Side-chain replacements in a nanobody against aminoacrylate peracid reductase

The target is aminoacrylate peracid reductase, a bacterial enzyme. The site of interest combines a helical face rich in charged and polar side chains with an adjoining patch of loops, where hydrophobic residues lie near a glutamate on a strand.

Target sequence: MIQRFEVGSRFSEMAVYNGVAYLAGQVPLDENADIYTQTQQTLAEIDKWLEKANTDKSKILMATVYLRDMTDYAEMNRAWDEWVAENNAPPRAAVEAKLANPNWKVEIVVTAAI

Starting nanobody sequence: EVQLLESGGGLVQPGGSLRLSCAASGFTISDDQISWVRQAPGKGPEWVSGIVGRRSYTYYADSVKGRFTISRDNSKNTLYLQMNSLRAEDTAVYYCAKYTDPREPNGKVYRGQGTLVTVSS

Computed backbone of the complex, before any changes:
Amino acid sequence: MIQRFEVGSRFSEMAVYNGVAYLAGQVPLDENADIYTQTQQTLAEIDKWLEKANTDKSKILMATVYLRDMTDYAEMNRAWDEWVAENNAPPRAAVEAKLANPNWKVEIVVTAAI
Amino acid sequence: EVQLLESGGGLVQPGGSLRLSCAASGFTISDDQISWVRQAPGKGPEWVSGIVGRRSYTYYADSVKGRFTISRDNSKNTLYLQMNSLRAEDTAVYYCAKYTDPREPNGKVYRGQGTLVTVSS
């Protein structure tokens, strides 16, 4: 049975199935901030949703980072490296993509074990 | 309705300290991400620090790391910013801010009237 959280008209914030949480893609809160701050805010939103699923970043199974521009890779990683769970870094892809809002420099999608 | 009320600003000498408060109502601050944002005269808004979730994960802009500490008292639904080693460039109006979901149309930022911090000898 699929459990859904915060079901909106267009998407749910999270779905849980077979002990795995699937989070909606998280985006920055302040679209005018630099990439370092935008990444911090996005990772904080991920932490919030993982807590609501009674799990945490040490149990992330896969993370996909979408960057608006790959020149931001190093500064995104600076925020990521400060955040990532020691000894439990998840598998990760980081790729370039145009995002739904042109001012978002980053969007991150994760799945996690519960 | 969401309301935010900042206080604790004032005039302080360089190297001094101030503690800002933000009383929140209409939502539970431990369930969300809430931030301090500042705006210096003639400048755009600058994000300063954030705190999120029940575990109180905290984040800081480079310009304030090591000098400012964000915290909260969940029993009072109140956010704090302890500002130490203040510098002239910290002079600004300080706001606490809550963002709505930026993925939704008509997203907005809730903030109060702000509290002025002036760092001057």

All structures and binding effects described here are computed, not measured. Residues are numbered sequentially along each chain, without an antibody numbering scheme.

Of the binder's three variable loops, CDR1 and CDR2 lie mainly along the target helix carrying Gln40, Ala44 and Lys48, while CDR3 reaches the patch around target Phe11, Val27 and Leu29. Each mutant is made from, and compared with, the running best, which is initially the starting sequence.

Consider replacing binder tyrosine 59 with leucine and proline 102 with tryptophan. Tyr59, in CDR2, rests against target Gln40, Ala44 and Trp83 and hydrogen-bonds to Asp47, while Pro102, in CDR3, sits on target Val27 and Leu29. The pair is predicted to worsen binding greatly and is dropped. The mutant cannot be placed reliably on the target, so there are no contacts to interpret, and neither replacement can be singled out.

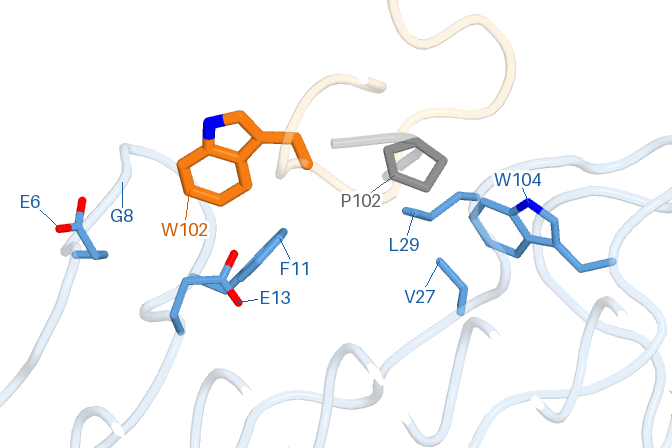
Binder proline 102 to tryptophan, overlaid on the earlier pose near target Phe11, Val27 and Leu29, with the old side chain gray, the new one orange and target residues blue. Only one of the repeated predictions is pictured each time, with dashes for its possible hydrogen bonds; some don't hold up in repeat predictions, and the text doesn't count them.

The next mutant takes binder arginine 54 to glutamate in CDR2. Arg54 leans on target Glu51, hydrogen-bonding to it through its own backbone and also to the glutamate's backbone. In predicted binding the mutant roughly matches the running best, and arginine stays. Glu54 still lies against Glu51 and keeps the bond from its own backbone. That bond needs no particular side chain, which may explain why a charge reversal is tolerated.

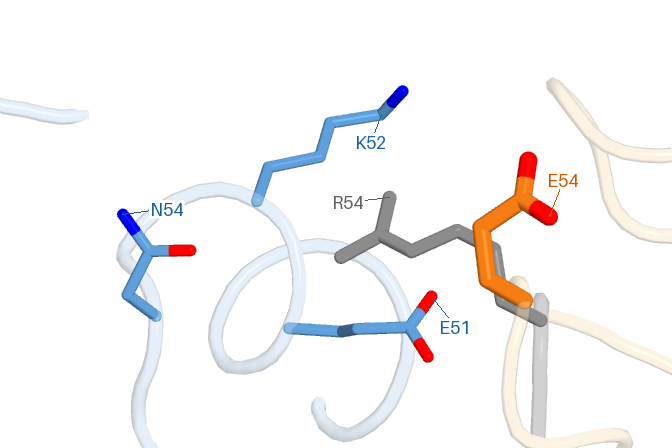
Binder arginine 54 to glutamate, beside target Glu51, Lys52 and Asn54.

Binder tyrosine 99 to valine alters a CDR3 residue that covers target Leu29 and Asp30. This mutant is expected to associate far less readily than the running best, so tyrosine remains. Val99 reaches Leu29 but not Asp30. The smaller side chain probably covers too little of the loop, with nothing in this mutant to compensate, although binder Tyr57 gains a contact with target Lys57.

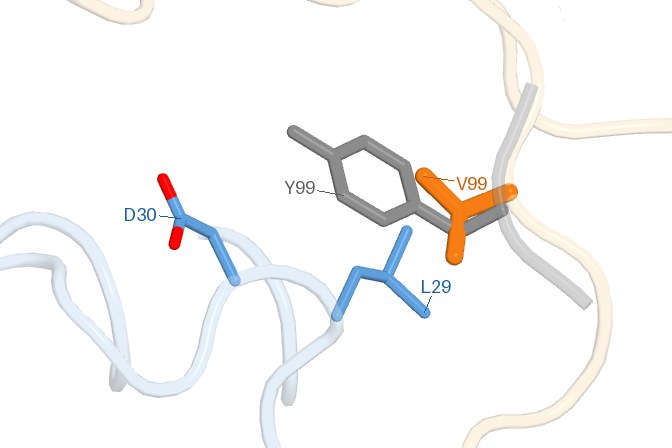
Binder tyrosine 99 to valine, beside target Leu29 and Asp30.

Now take binder arginine 103 to phenylalanine, also in CDR3. Arg103 lies against target Phe11, Val27 and Trp104, forms a salt bridge with Glu13 and hydrogen-bonds to the backbone of Gly25. The replacement sharply worsens predicted binding and is discarded. Phe103 keeps the hydrophobic neighbors but loses the polar interactions. Arginine combines a greasy stem with a charged tip, and a ring apparently substitutes only for the stem.

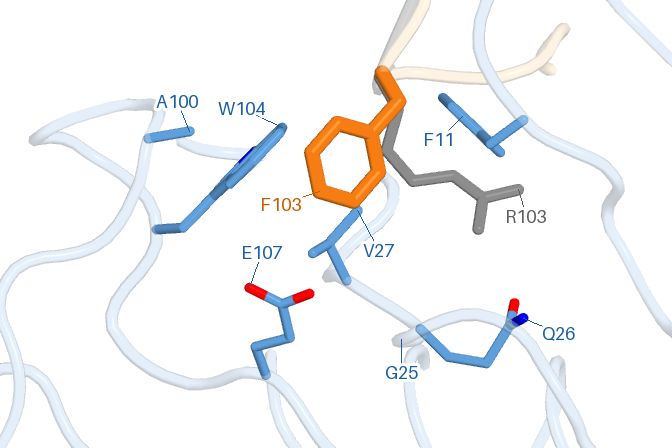
Binder arginine 103 to phenylalanine, among target Phe11, Gly25, Val27 and Trp104.

Binder valine 52 to isoleucine adds a carbon to a CDR2 side chain nestled against target Ala44 and Lys48. The mutant is predicted to fall far short of the running best, and valine stays. No dependable bound arrangement emerges. One possibility is that Val52 sits so close to the helix that even a little extra bulk cannot fit.

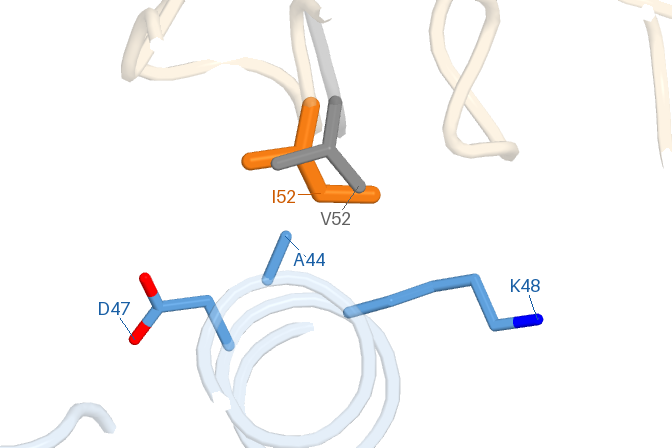
Binder valine 52 to isoleucine, near target Ala44, Asp47 and Lys48.

Binder tyrosine 59 to methionine removes the ring that meets target Gln40, Ala44 and Trp83, along with the hydroxyl that bonds to Asp47. The mutant is expected to associate more readily than the running best and takes its place. Met59 keeps Gln40 and Ala44, while binder Tyr57 trades its contact with target Asp47 for one with Trp83. A flexible, nonpolar side chain may fit this helix surface better and leave its neighbor room to settle, outweighing the lost hydrogen bond.

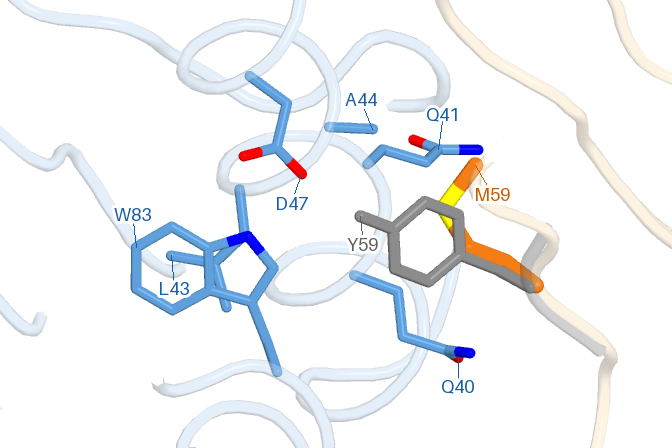
Binder tyrosine 59 to methionine, with target Gln40, Ala44, Asp47 and Trp83.

Consider binder isoleucine 29 to leucine, at a CDR1 position with no lasting contact with the target. It improves predicted binding and joins Met59 in the running best. The leucine makes no lasting contact either, so the interface does not explain the gain. An effect on the shape of CDR1 is possible.

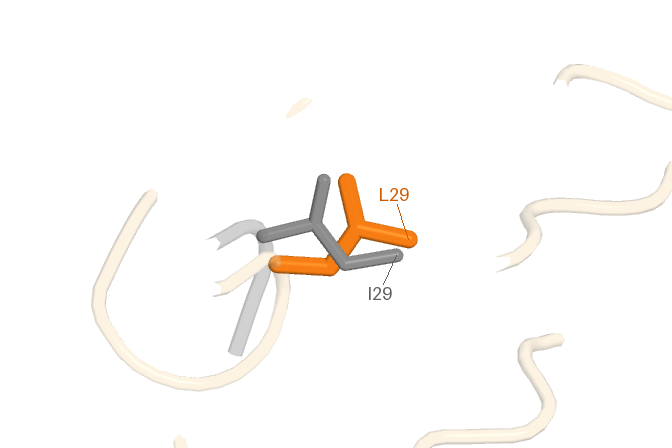
Binder isoleucine 29 to leucine, with no target residue near enough to draw.

Binder arginine 103 to histidine returns to the residue that links the target's hydrophobic patch with Glu13 and Gly25. In the prediction it underperforms the running best by a wide margin and is not kept. His103 retains Phe11, Val27 and the bond to Gly25 but loses Trp104 and the salt bridge. Elsewhere, binder Arg55 gains contact with target Glu51. Histidine is probably too short, and too seldom charged, to stand in for arginine.

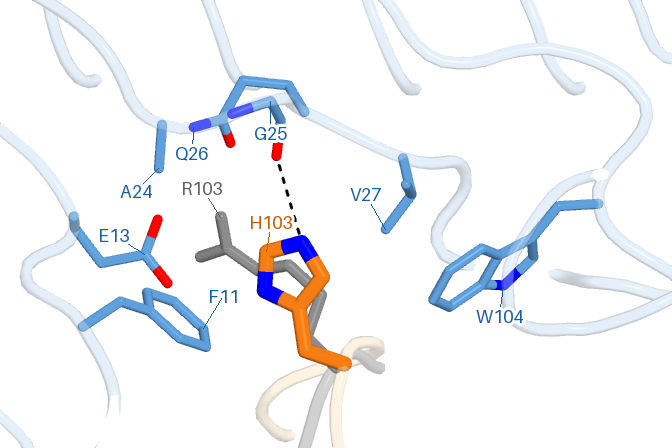
Binder arginine 103 to histidine, among target Phe11, Glu13, Gly25 and Val27.

Binder valine 52 to phenylalanine puts an aromatic ring where valine meets target Ala44 and Lys48. This mutant is expected to associate much less readily and is set aside. Its position on the target is uncertain, so crowding against the helix remains an inference, though one that agrees with the isoleucine result.

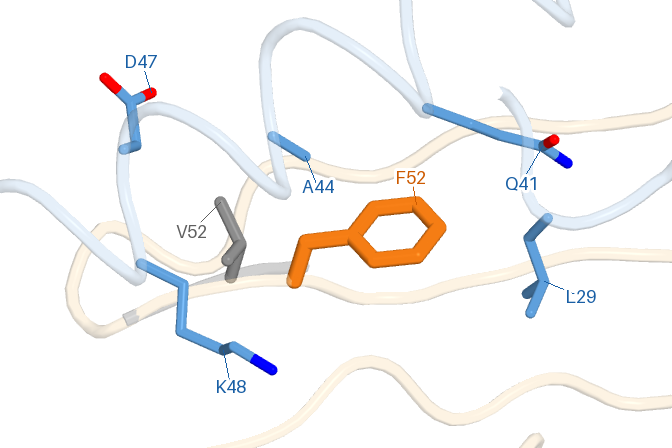
Binder valine 52 to phenylalanine, near target Gln41, Ala44 and Lys48.

Next comes binder methionine 59 to tyrosine, restoring the ring where methionine touches target Gln40 and Ala44. It worsens predicted binding, so methionine stays. Tyr59 now contacts Gln40, Gln41 and Ala44, and binder Tyr57 leaves target Trp83 for Asp47 and Lys57. This reversal supports the idea that position 59 acts partly through its neighbor.

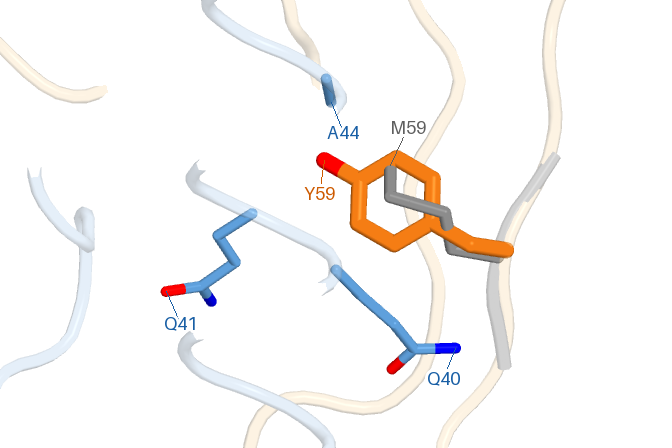
Binder methionine 59 to tyrosine, beside target Gln40, Gln41 and Ala44.

Binder arginine 103 to alanine cuts away most of the side chain that spans target Phe11, Val27 and Trp104 and bonds to Glu13 and Gly25. Its computed standing is far below the running best, and it is dropped. Ala103 only grazes the hydrophobic residues and makes none of the polar interactions, so the loss probably reflects both packing and charge.

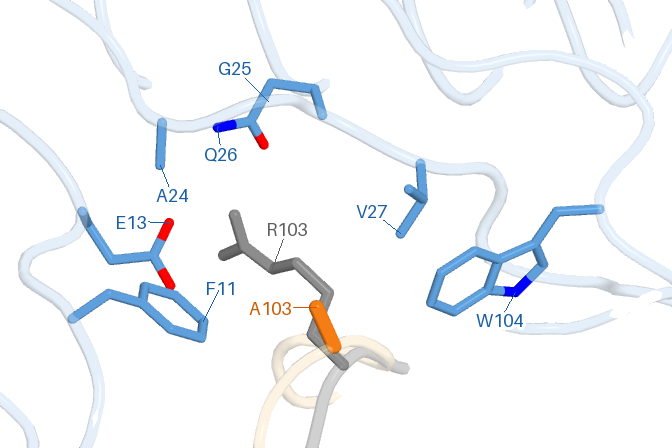
Binder arginine 103 to alanine, with target Phe11, Glu13, Val27 and Trp104.

Binder valine 52 to methionine offers target Ala44 and Lys48 a longer, unbranched partner. The mutant is predicted to associate far less readily than the running best, and valine again stays. No trustworthy complex is obtained. Since branched, aromatic and flexible replacements all fare poorly, their larger size is the likeliest common cause.

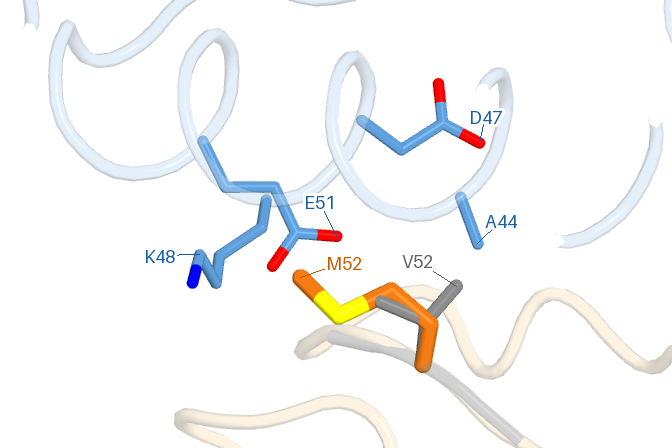
Binder valine 52 to methionine, near target Ala44, Lys48 and Glu51.

Consider binder glutamine 33 to tyrosine together with arginine 103 to tyrosine. Gln33, in CDR1, touches target Leu29 and Ala44 and hydrogen-bonds to Glu45 and the backbone of Gln41, while Arg103 occupies the patch beside target Glu13. The pair greatly worsens predicted binding and is discarded. The binder finds no convincing placement. Losing Arg103 could be enough to account for this, so the effect of Tyr33 is unknown.

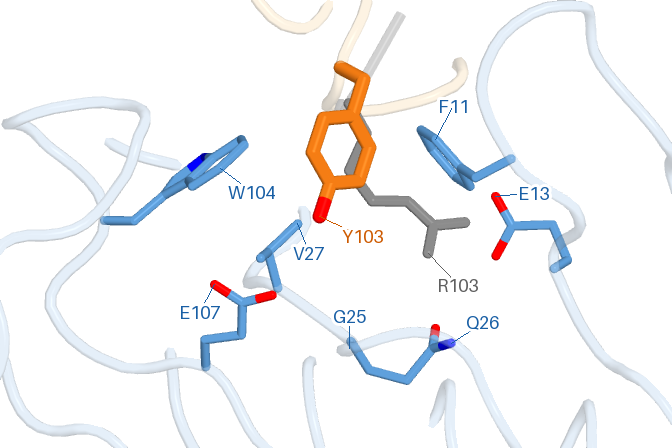
Binder arginine 103 to tyrosine, near target Phe11, Glu13, Val27 and Trp104.

Binder arginine 103 to glutamine puts a neutral amide in place of the charged group that pairs with target Glu13. The mutant is predicted to trail the running best by a long way, so arginine remains. Gln103 preserves the contacts with target Phe11, Val27 and Trp104 and even the bond to Gly25. Only the salt bridge is missing, which is the clearest suggestion that this position depends on charge pairing.

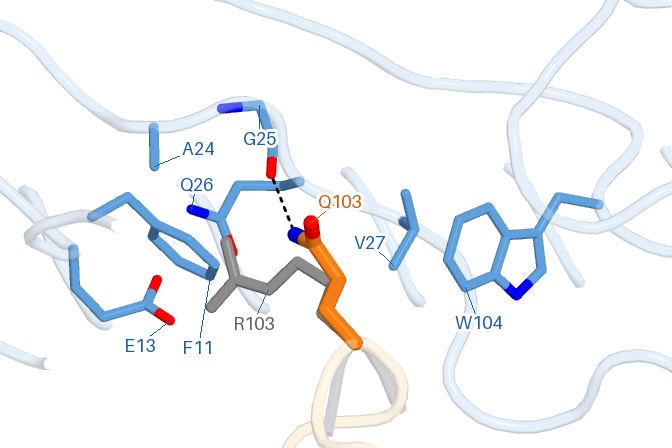
Binder arginine 103 to glutamine, among target Phe11, Glu13, Gly25 and Trp104.

Binder aspartate 31 to methionine changes a CDR1 residue that only brushes target Lys48 and Lys52. The mutant is expected to associate much less readily and is not carried forward. Met31 rests against Lys52, but neighboring binder Asp32 loses its salt bridge with target Lys48, as well as its unfavorable closeness to Glu45. The replacement may shift the loop, and it removes negative charge from beside the lysines, costs that the new contact apparently cannot repay.

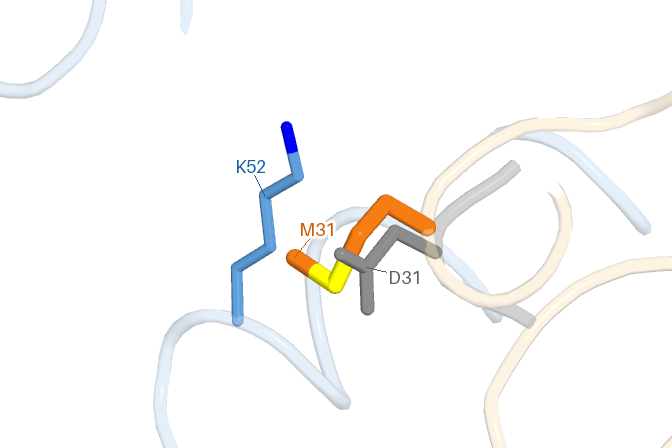
Binder aspartate 31 to methionine, beside target Lys52.

Now pair binder tyrosine 57 to arginine with tyrosine 99 to valine. Tyr57, in CDR2, lies against target Trp83 and hydrogen-bonds to the backbone of Glu82, while Tyr99 covers target Leu29 and Asp30. Together they leave predicted binding about where it is, and neither is adopted. Arg57 keeps Trp83, loses the hydrogen bond and approaches the like-charged target Lys57, while Val99 touches only Leu29. Given the earlier cost of Val99, either Arg57 or the replacements adopted since may compensate, but the contacts do not show how.

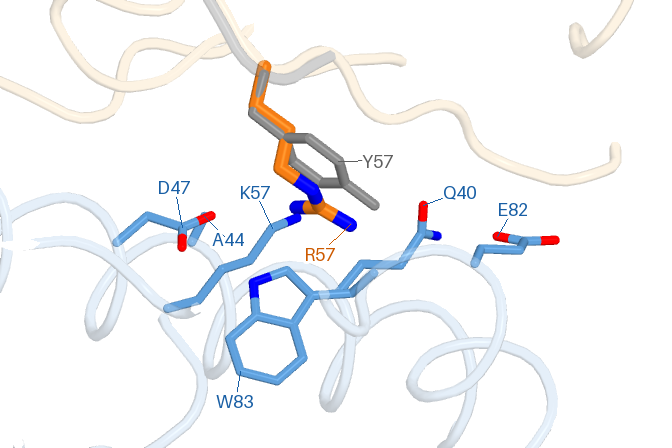
Binder tyrosine 57 to arginine, with target Asp47, Lys57, Glu82 and Trp83.

Another mutant combines binder tyrosine 57 to aspartate with arginine 103 to phenylalanine, changing the residue at target Glu82 and Trp83 and the one paired with target Glu13. It is computed to underperform the running best severely and is dropped. Its bound geometry is too uncertain to read. Phe103 is already costly alone, so the result says little about Asp57.

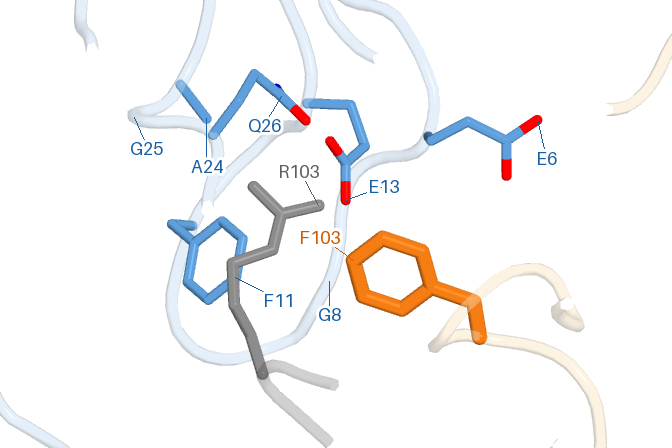
Binder arginine 103 to phenylalanine, overlaid on the earlier pose near target Phe11, Glu13 and Gly25.

Binder serine 56 to glycine comes with aspartate 101 to asparagine. Ser56, in CDR2, has no persistent target contact, and Asp101, in CDR3, sits near the similarly negative target Glu13. This mutant is expected to associate more readily and becomes the running best. Gly56 still has no steady partner, while Asn101 hydrogen-bonds to Glu13. Exchanging repulsion for a hydrogen bond is a plausible reason, but glycine may also ease the turn in CDR2, and the credit cannot be divided.

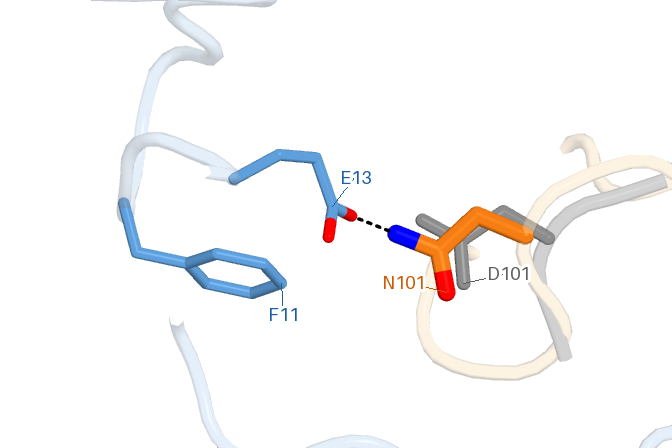
Binder aspartate 101 to asparagine, beside target Phe11 and Glu13.

Consider binder glycine 53 to lysine with proline 102 to threonine. Gly53, in CDR2, makes only glancing contact with target Glu51, and Pro102 sits on target Val27 and Leu29. The combination greatly worsens predicted binding and is not kept. No reliable complex results. Lysine might crowd CDR2, or losing proline might loosen CDR3, but neither replacement is tested alone.

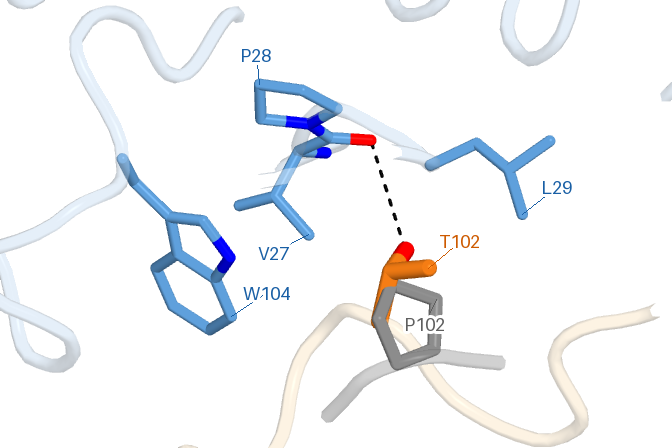
Binder proline 102 to threonine, near target Val27, Pro28, Leu29 and Trp104.

The best design overall carries isoleucine 29 to leucine, serine 56 to glycine, tyrosine 59 to methionine and aspartate 101 to asparagine. It is predicted to bind far better than the starting nanobody, and its interface is modelled with confidence.

Final nanobody sequence: EVQLLESGGGLVQPGGSLRLSCAASGFTLSDDQISWVRQAPGKGPEWVSGIVGRRGYTMYADSVKGRFTISRDNSKNTLYLQMNSLRAEDTAVYYCAKYTNPREPNGKVYRGQGTLVTVSS

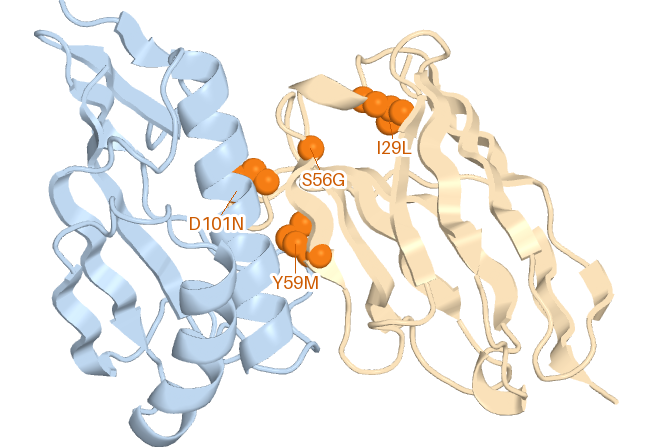
The whole final complex, with the target pale blue, the binder pale orange and the side chains that differ from the start as orange spheres.

At the target's loop patch, the predictions favor arginine at binder position 103, lying along target Phe11, Val27 and Trp104 and pairing with Glu13. Aromatic, small and neutral polar alternatives all fare much worse. Nearby, the favored binder keeps Pro102 and Tyr99 against target Leu29 and offers Glu13 a neutral hydrogen-bond donor at position 101, though Asn101 is tested only alongside Gly56.

Along the helical face, the predictions favor a small valine at binder position 52 and methionine over tyrosine at 59, with binder Tyr57 against target Trp83. In CDR1 they favor Leu29, for reasons the contacts leave open, and keeping Asp31 beside Asp32, near the target's lysines. Binder Gln33, Arg55 and the framework residues Trp47, Tyr60, Asp62 and Lys65 complete the modelled interface without being tested individually, while position 54 tolerates a reversed charge. The changes to avoid, on these predictions, are added bulk at 52, a hydrophobic methionine at 31, shrinking Tyr99 on its own, and any replacement at 103 that gives up the salt bridge to target Glu13.